# A nanobody interface with PqqD

The target is coenzyme PQQ synthesis protein D (PqqD) from Synechococcales, a small chaperone in the biosynthesis of pyrroloquinoline quinone. Its binding site lies mostly on β-strands and mixes hydrophobic, aromatic and acidic side chains. The binder is a 115-residue nanobody. All structures and effects on binding described here come from computation, not experiment.

Target sequence: MNSTPESCTYKRNPKAIFTDLDGETALFQSETCDYLILNSTGSEIWQLLKSPLTANEICDKLTDAYEVDPANCRSEVDAFLSIAIEKEVIQS

Starting nanobody: EVQLVESGGGLVQAGESLRLSCAASGSISSIRGAGWYRQPPGKQREGVAAIIKEDKTKYAESVKGRFAISKANAKNTVYLQMNSLRPEDTAVYYCKVDDRYGTYWGQGTQVTVSS

Modelled complex:
Amino acid sequence: MNSTPESCTYKRNPKAIFTDLDGETALFQSETCDYLILNSTGSEIWQLLKSPLTANEICDKLTDAYEVDPANCRSEVDAFLSIAIEKEVIQS
Amino acid sequence: EVQLVESGGGLVQAGESLRLSCAASGSISSIRGAGWYRQPPGKQREGVAAIIKEDKTKYAESVKGRFAISKANAKNTVYLQMNSLRPEDTAVYYCKVDDRYGTYWGQGTQVTVSS
Repeated sequence: MNSTPESCTYKRNPKAIFTDLDGETALFQSETCDYLILNSTGSEIWQLLKSPLTANEICDKLTDAYEVDPANCRSEVDAFLSIAIEKEVIQS
Repeated sequence: EVQLVESGGGLVQAGESLRLSCAASGSISSIRGAGWYRQPPGKQREGVAAIIKEDKTKYAESVKGRFAISKANAKNTVYLQMNSLRPEDTAVYYCKVDDRYGTYWGQGTQVTVSS
């Protein structure tokens, strides 16, 4: 029986090394040797994921901190998580 | 429109060196990150080296100490110096460049290292 994506907890992959310069985060995955440069939203999500969180928890924290539309927020969070998992910088 | 042109590939003997270049043409802004990737025959493409911002370099374990990535911002060009080449370095090498507006890939250049 498979759980839904809403029950998934996301966390940083320990193999992802980051540099946080001028509000932009760049990630390097030490096993795949690929990099990913995060926009401001992705950089904020990365900071939040210093502790494991669900997609809903990420959205709640972002809408609490910023004036963002919750539906647009969830869409951006889902898009980031999808790319970050593909690049193996985040685990679920 | 930005285009990346790789050059410097070719056929060399084991132990020799090559320098790959990846020149960006068109309306590219400042390079935020760049990398070299390679696809050996019959295998999946793998990362080789990355340079992030001005001086943050990272390398695949198999090439550490032999390869060096660099860039010349004034020329919008990324380089891969490949020393002490081995037959297992044989691959098509691709560059990737990120600027403020997008990610761009080169078409690839063949490197063949014979024993």

Residues are numbered sequentially along each chain, not by an antibody scheme. Initially, the binder's CDR1 and CDR3 loops meet target Tyr35 and Ile37, CDR2 reaches target Leu21, Ala26 and Phe28, and the framework hydrogen-bonds to target Thr32 and Asp34. Each trial mutates the running best binder, which begins as the starting nanobody.

## The CDR loops around target Tyr35

As a variant of the running best, Ala50→Tyr with Asp98→Tyr is predicted to be a much weaker binder. Binder Ala50, in CDR2, lies against target Phe28 and Tyr35, while Asp98, in CDR3, hydrogen-bonds to target Tyr35 and touches Ile37. The variant yields no reliable complex. Either ring might crowd the interface, but this trial cannot separate them.

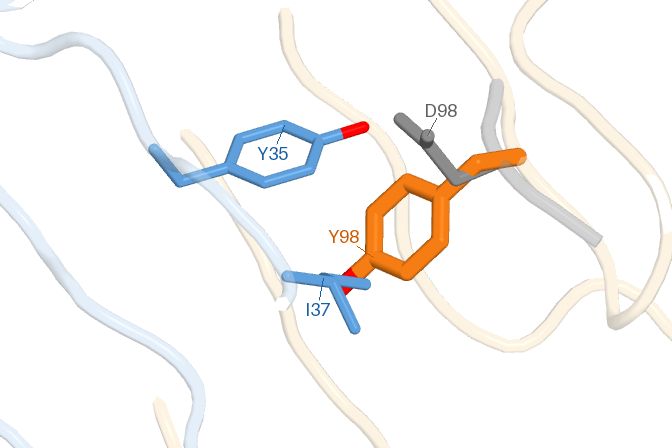
Asp98→Tyr, laid onto the earlier design's pose near target Tyr35 and Ile37, with the old side chain gray, the new one orange and target residues blue. Only one of the repeated predictions is pictured each time, with dashes for its possible hydrogen bonds; a bond that most other predictions lack is treated as absent in the text.

For Asp98→Tyr alone, the computed consequence for complex formation is a large loss, again without a dependable binding mode. This mutation is therefore damaging by itself, perhaps because a bulky ring cannot reproduce the short-range hydrogen bond to target Tyr35. The effect of Ala50→Tyr remains unknown.

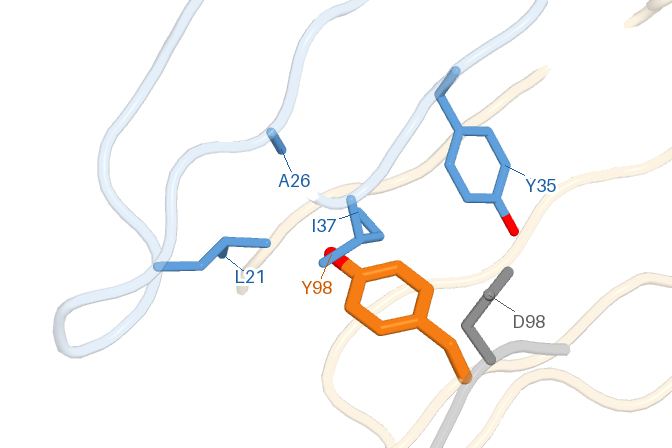
Asp98→Tyr with target Leu21, Ala26, Tyr35 and Ile37.

With Gly33→Tyr in CDR1, the nanobody is expected to bind far less readily. Gly33 forms a backbone hydrogen bond to target Tyr35, whereas the variant cannot be placed on the target with confidence. So close an approach probably leaves no room for a ring.

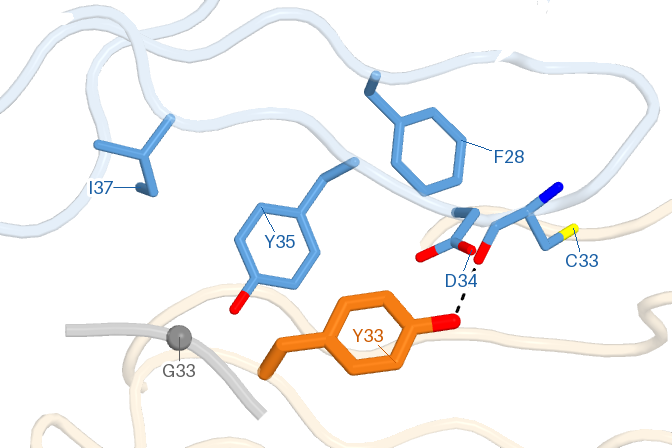
Gly33→Tyr with target Phe28, Cys33, Asp34, Tyr35 and Ile37.

If Ile52→Phe is introduced in CDR2, the prediction for binding is improvement. Isoleucine contacts only target Ala26, while phenylalanine also reaches Leu21, Tyr35 and Ile37, apparently filling a hydrophobic patch. Binder Lys56 gains contact with target Leu21, although binder Lys96 loses its hydrogen bond to the target Tyr35 backbone. The mutation is carried forward.

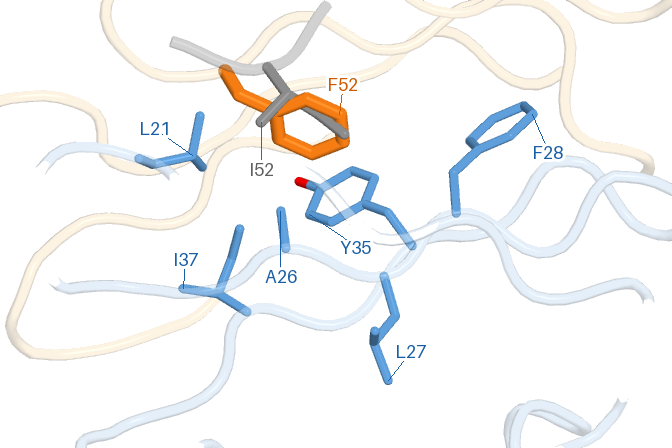
Ile52→Phe with target Leu21, Ala26, Leu27, Phe28, Tyr35 and Ile37.

The Phe52→Leu variant is modelled as a much weaker binder than the new running best. Leucine retains only target Tyr35 among the ring's partners, the nanobody shifts, and a salt bridge that the running best forms between binder Lys53 and target Glu24 disappears. Hydrophobicity alone seems insufficient without the ring's breadth.

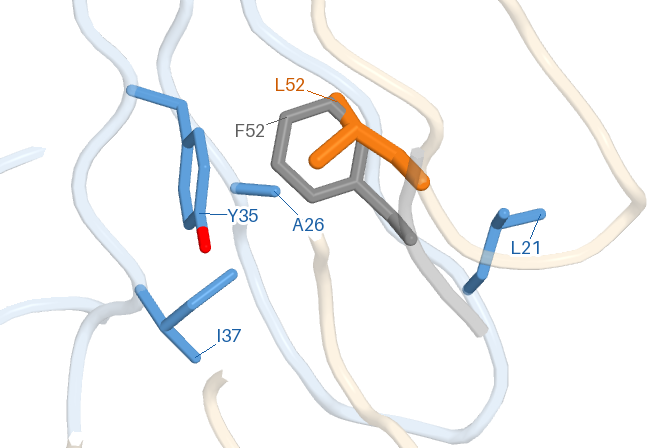
Phe52→Leu with target Leu21, Ala26, Tyr35 and Ile37.

Gly33→Ala brings a predicted loss in complex formation. Alanine rests against target Tyr35, but the backbone hydrogen bond is gone. Binder Phe52 exchanges target Leu21 and Ile37 for Phe28, binder Asp98 picks up target Ile37, and the Lys53 salt bridge breaks. Even a methyl group appears to disturb this close approach.

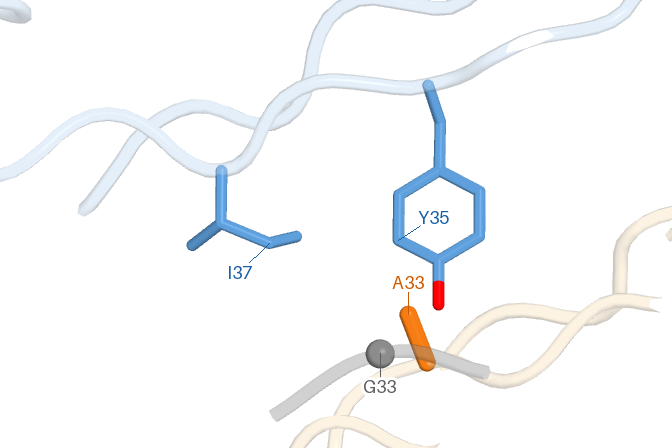
Gly33→Ala with target Tyr35 and Ile37.

Carrying Lys96→Leu in CDR3, the nanobody is predicted to bind much less readily, and no convincing complex emerges. Lys96 forms a salt bridge with target Asp34 and lies along Tyr35. The value of that pairing probably outweighs any repulsion from nearby target Lys87.

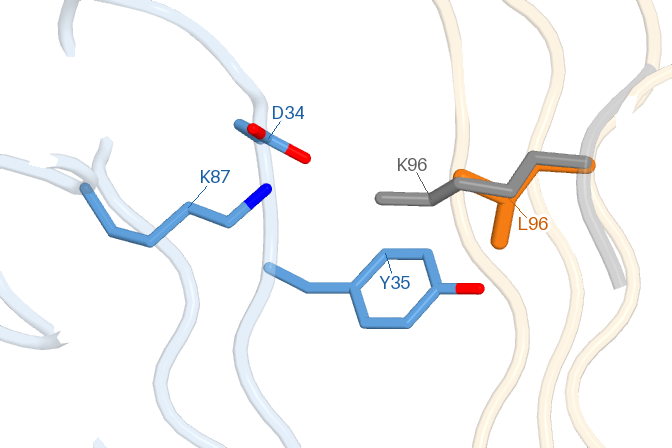
Lys96→Leu, laid onto the earlier design's pose near target Asp34, Tyr35 and Lys87.

## CDR2 along the target's strands

If Lys58→Leu is introduced, the computed result is severe impairment of binding. Both side chains lie against target Phe28, so the contacts do not explain the difference.

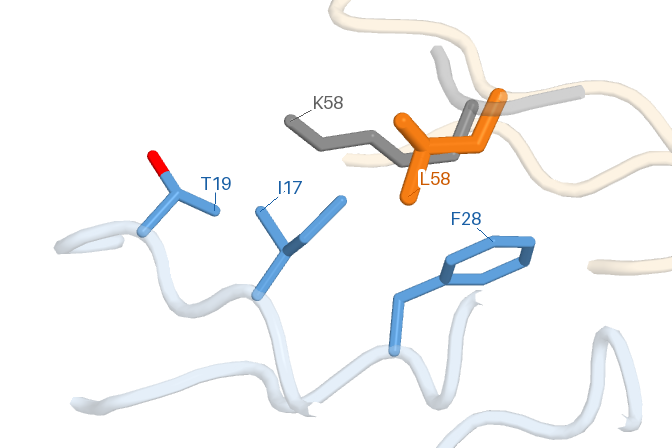
Lys58→Leu with target Ile17, Thr19 and Phe28.

Combining Ala50→Ser with Phe52→Gln gives a far weaker predicted binder, whose placement on the target is uncertain. Both mutations put polar groups where nonpolar ones met target Tyr35 and its hydrophobic neighbours. Burying such groups may be costly, though neither mutation can be blamed individually.

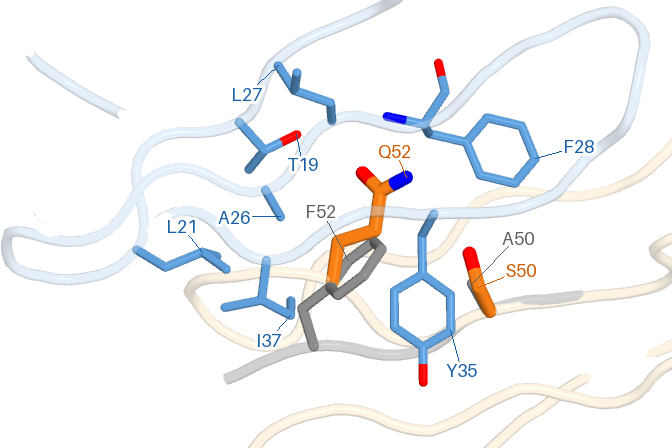
Phe52→Gln and Ala50→Ser, laid onto the earlier design's pose near target Leu21, Ala26, Phe28, Tyr35 and Ile37.

For Phe52→Tyr, the modelled consequence is a large loss of binding. Tyrosine keeps target Leu21 and Ala26 but gives up Tyr35 and Ile37. Binder Lys96 regains its hydrogen bond to the target backbone, while the Lys53 salt bridge is lost. The added hydroxyl may keep the ring from settling into the patch.

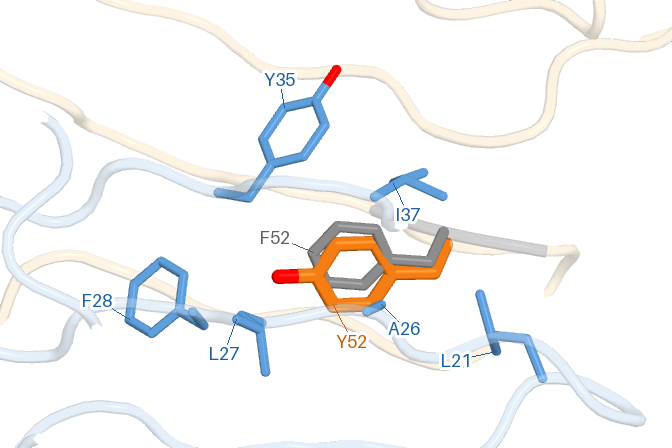
Phe52→Tyr with target Leu21, Ala26, Leu27, Phe28, Tyr35 and Ile37.

With Lys56→Ile, the nanobody is expected to bind about as before, and the running best stands. The side chain trades target Leu21 for Thr19. The salt bridge from binder Lys53 to target Glu24 also disappears here, suggesting that its loss is not the main cause of the earlier declines.

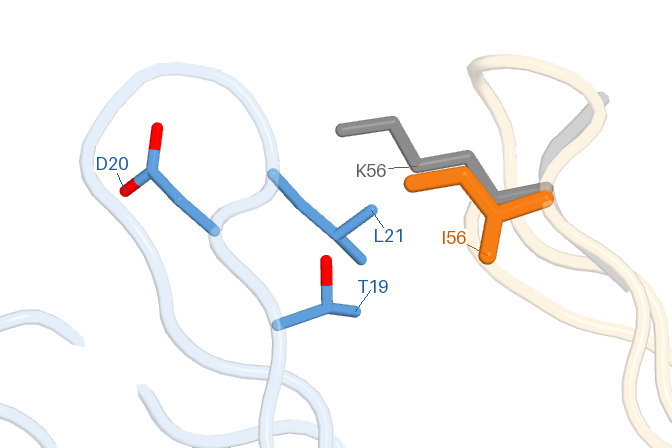
Lys56→Ile with target Thr19, Asp20 and Leu21.

## CDR3 and the flanks of the site

If Lys53→Gly and Asp98→Ser are introduced together, predicted binding improves. Glycine gives up the salt bridge to target Glu24 and only grazes Leu21, while serine preserves the hydrogen bond and packing with target Tyr35. Binder Arg32 now meets target Leu21 as binder Phe52 and Lys56 leave it. Phe52 gains target Phe28, and Lys96 recovers its hydrogen bond to the target backbone. Smaller side chains may let the loops settle, but neither mutation is tested alone. Both are carried forward.

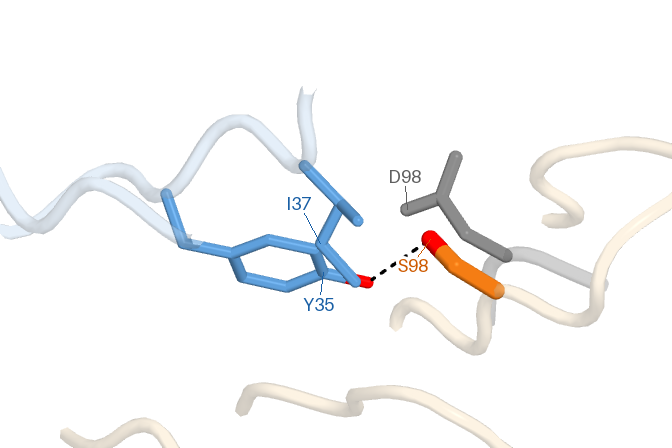
Asp98→Ser with target Tyr35 and Ile37.

As a variant of this running best, Ser98→Ile is computed to be a much weaker binder, with no trustworthy docking arrangement. Isoleucine is bulkier than serine and lacks the hydroxyl that bonds to target Tyr35, and either difference could matter.

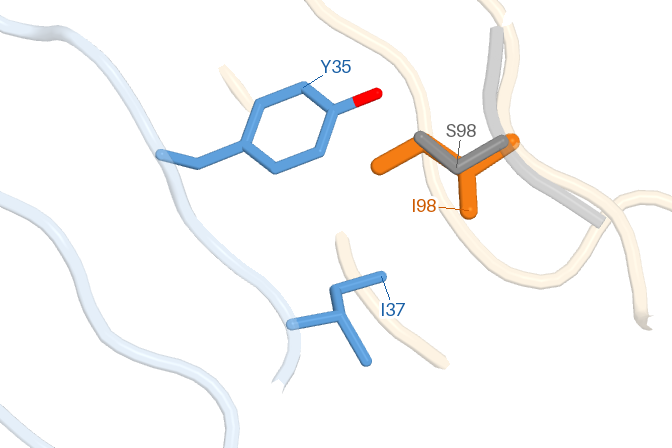
Ser98→Ile, laid onto the earlier design's pose near target Tyr35 and Ile37.

Arg32→Gln with Val97→Ile produces a predicted loss in complex formation. In CDR1, glutamine keeps target Ile37 but loses Leu21 and replaces the salt bridge to Glu24 with a hydrogen bond. Binder position 97 stays marginal to target Tyr35, and binder Ala50 loses contact with that ring. The contacts point toward the arginine's removal, although the pair leaves this unproven.

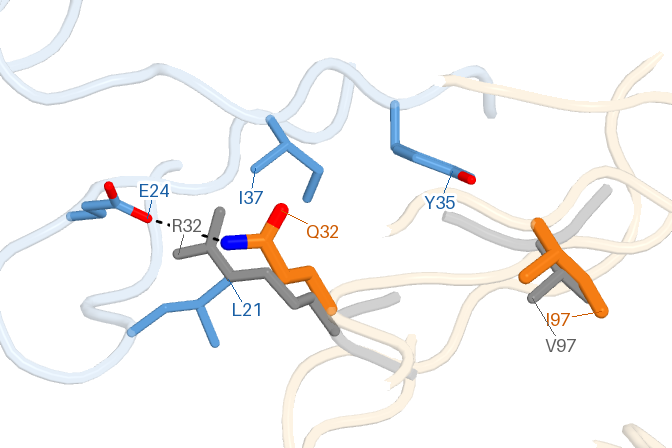
Arg32→Gln and Val97→Ile with target Leu21, Glu24, Tyr35 and Ile37.

Given Lys58→Tyr, the nanobody is modelled to bind more readily. Tyrosine keeps target Phe28 and extends to Ile17. Binder Phe52 adds target Thr19 and Leu27, and binder Ser98 adds a backbone hydrogen bond to target Tyr35. A long, flat ring seems to cover surface that neither lysine nor leucine reaches. The mutation is carried forward.

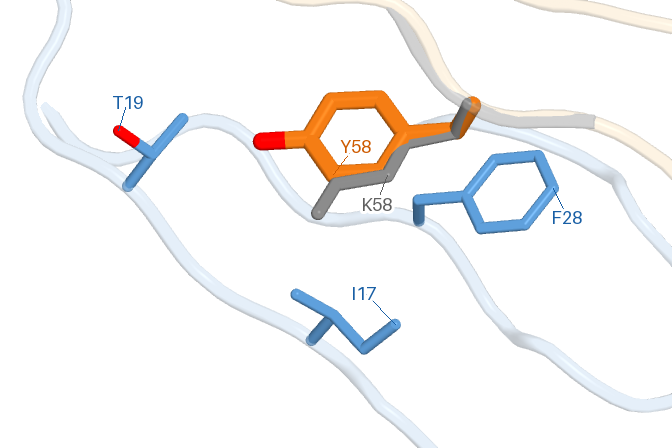
Lys58→Tyr with target Ile17, Thr19 and Phe28.

If Ser98→Leu is introduced, the expected result is strong impairment of binding. Leucine touches target Ile37 but forfeits all of serine's interactions with Tyr35. The disruption spreads: binder Gly33 loses its hydrogen bond to target Tyr35, binder Arg32 leaves target Ile37, and binder Tyr37 no longer packs against target Asp34. This again suggests that position 98 needs a small polar residue.

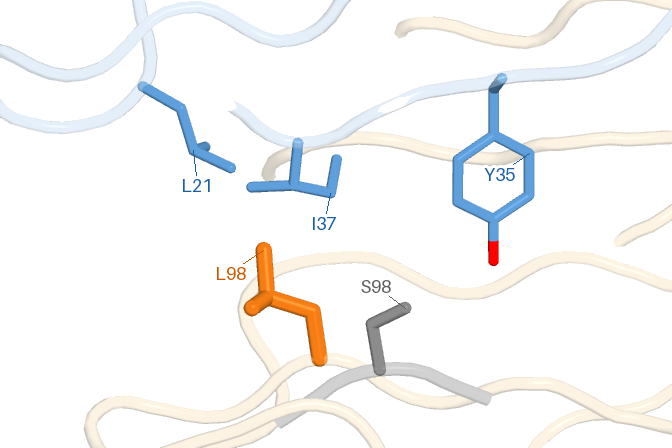
Ser98→Leu with target Leu21, Tyr35 and Ile37.

The Val97→Asn variant is predicted to bind about as well as the running best and is not adopted. Both residues merely brush target Tyr35, which may explain why the change in polarity matters little.

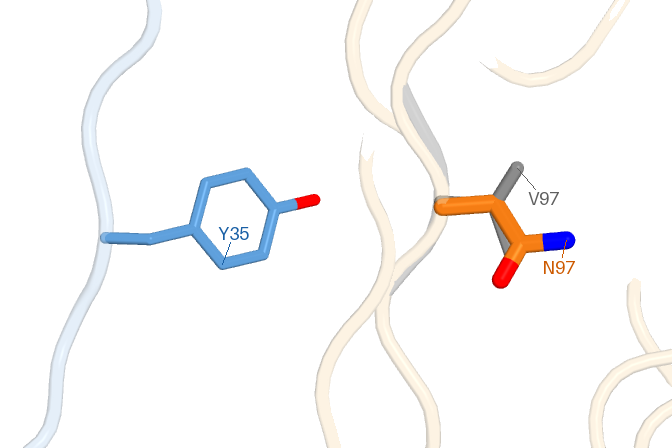
Val97→Asn with target Tyr35.

## What the target wants from a binder

The best design overall carries Ile52→Phe, Lys53→Gly, Lys58→Tyr and Asp98→Ser. Its interface is modelled with confidence, and its predicted binding is far better than that of the starting nanobody.

Final sequence: EVQLVESGGGLVQAGESLRLSCAASGSISSIRGAGWYRQPPGKQREGVAAIFGEDKTYYAESVKGRFAISKANAKNTVYLQMNSLRPEDTAVYYCKVSDRYGTYWGQGTQVTVSS

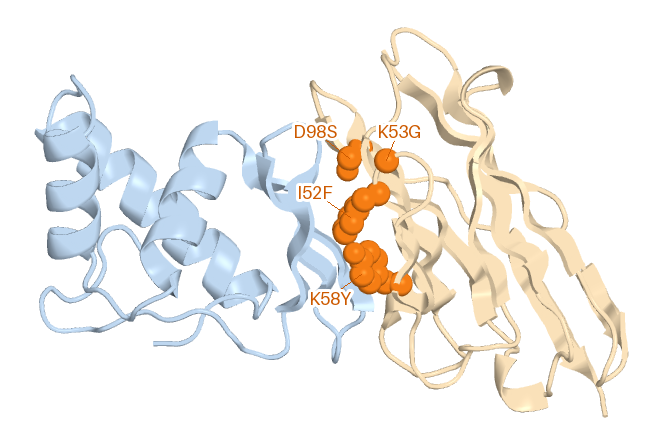
The final complex, with the target pale blue, the binder pale orange and the side chains that differ from the start as orange spheres.

The predictions favor a close, hydrogen-bonded fit around target Tyr35, with glycine at binder position 33 and a small polar residue such as serine at 98. They favor phenylalanine at binder position 52, spread across target Ala26, Phe28, Tyr35 and Ile37, and tyrosine at 58, over target Ile17 and Phe28. They also support keeping binder Lys96 opposite target Asp34 and, less certainly, binder Arg32 opposite target Glu24. Binder positions 56 and 97 appear more tolerant, and Lys53 seems dispensable.

The changes to avoid, by these predictions, are adding a side chain at binder position 33, placing large or hydrophobic residues at 98, using leucine at 52, 58 or 96, and adding a hydroxyl to the ring at 52.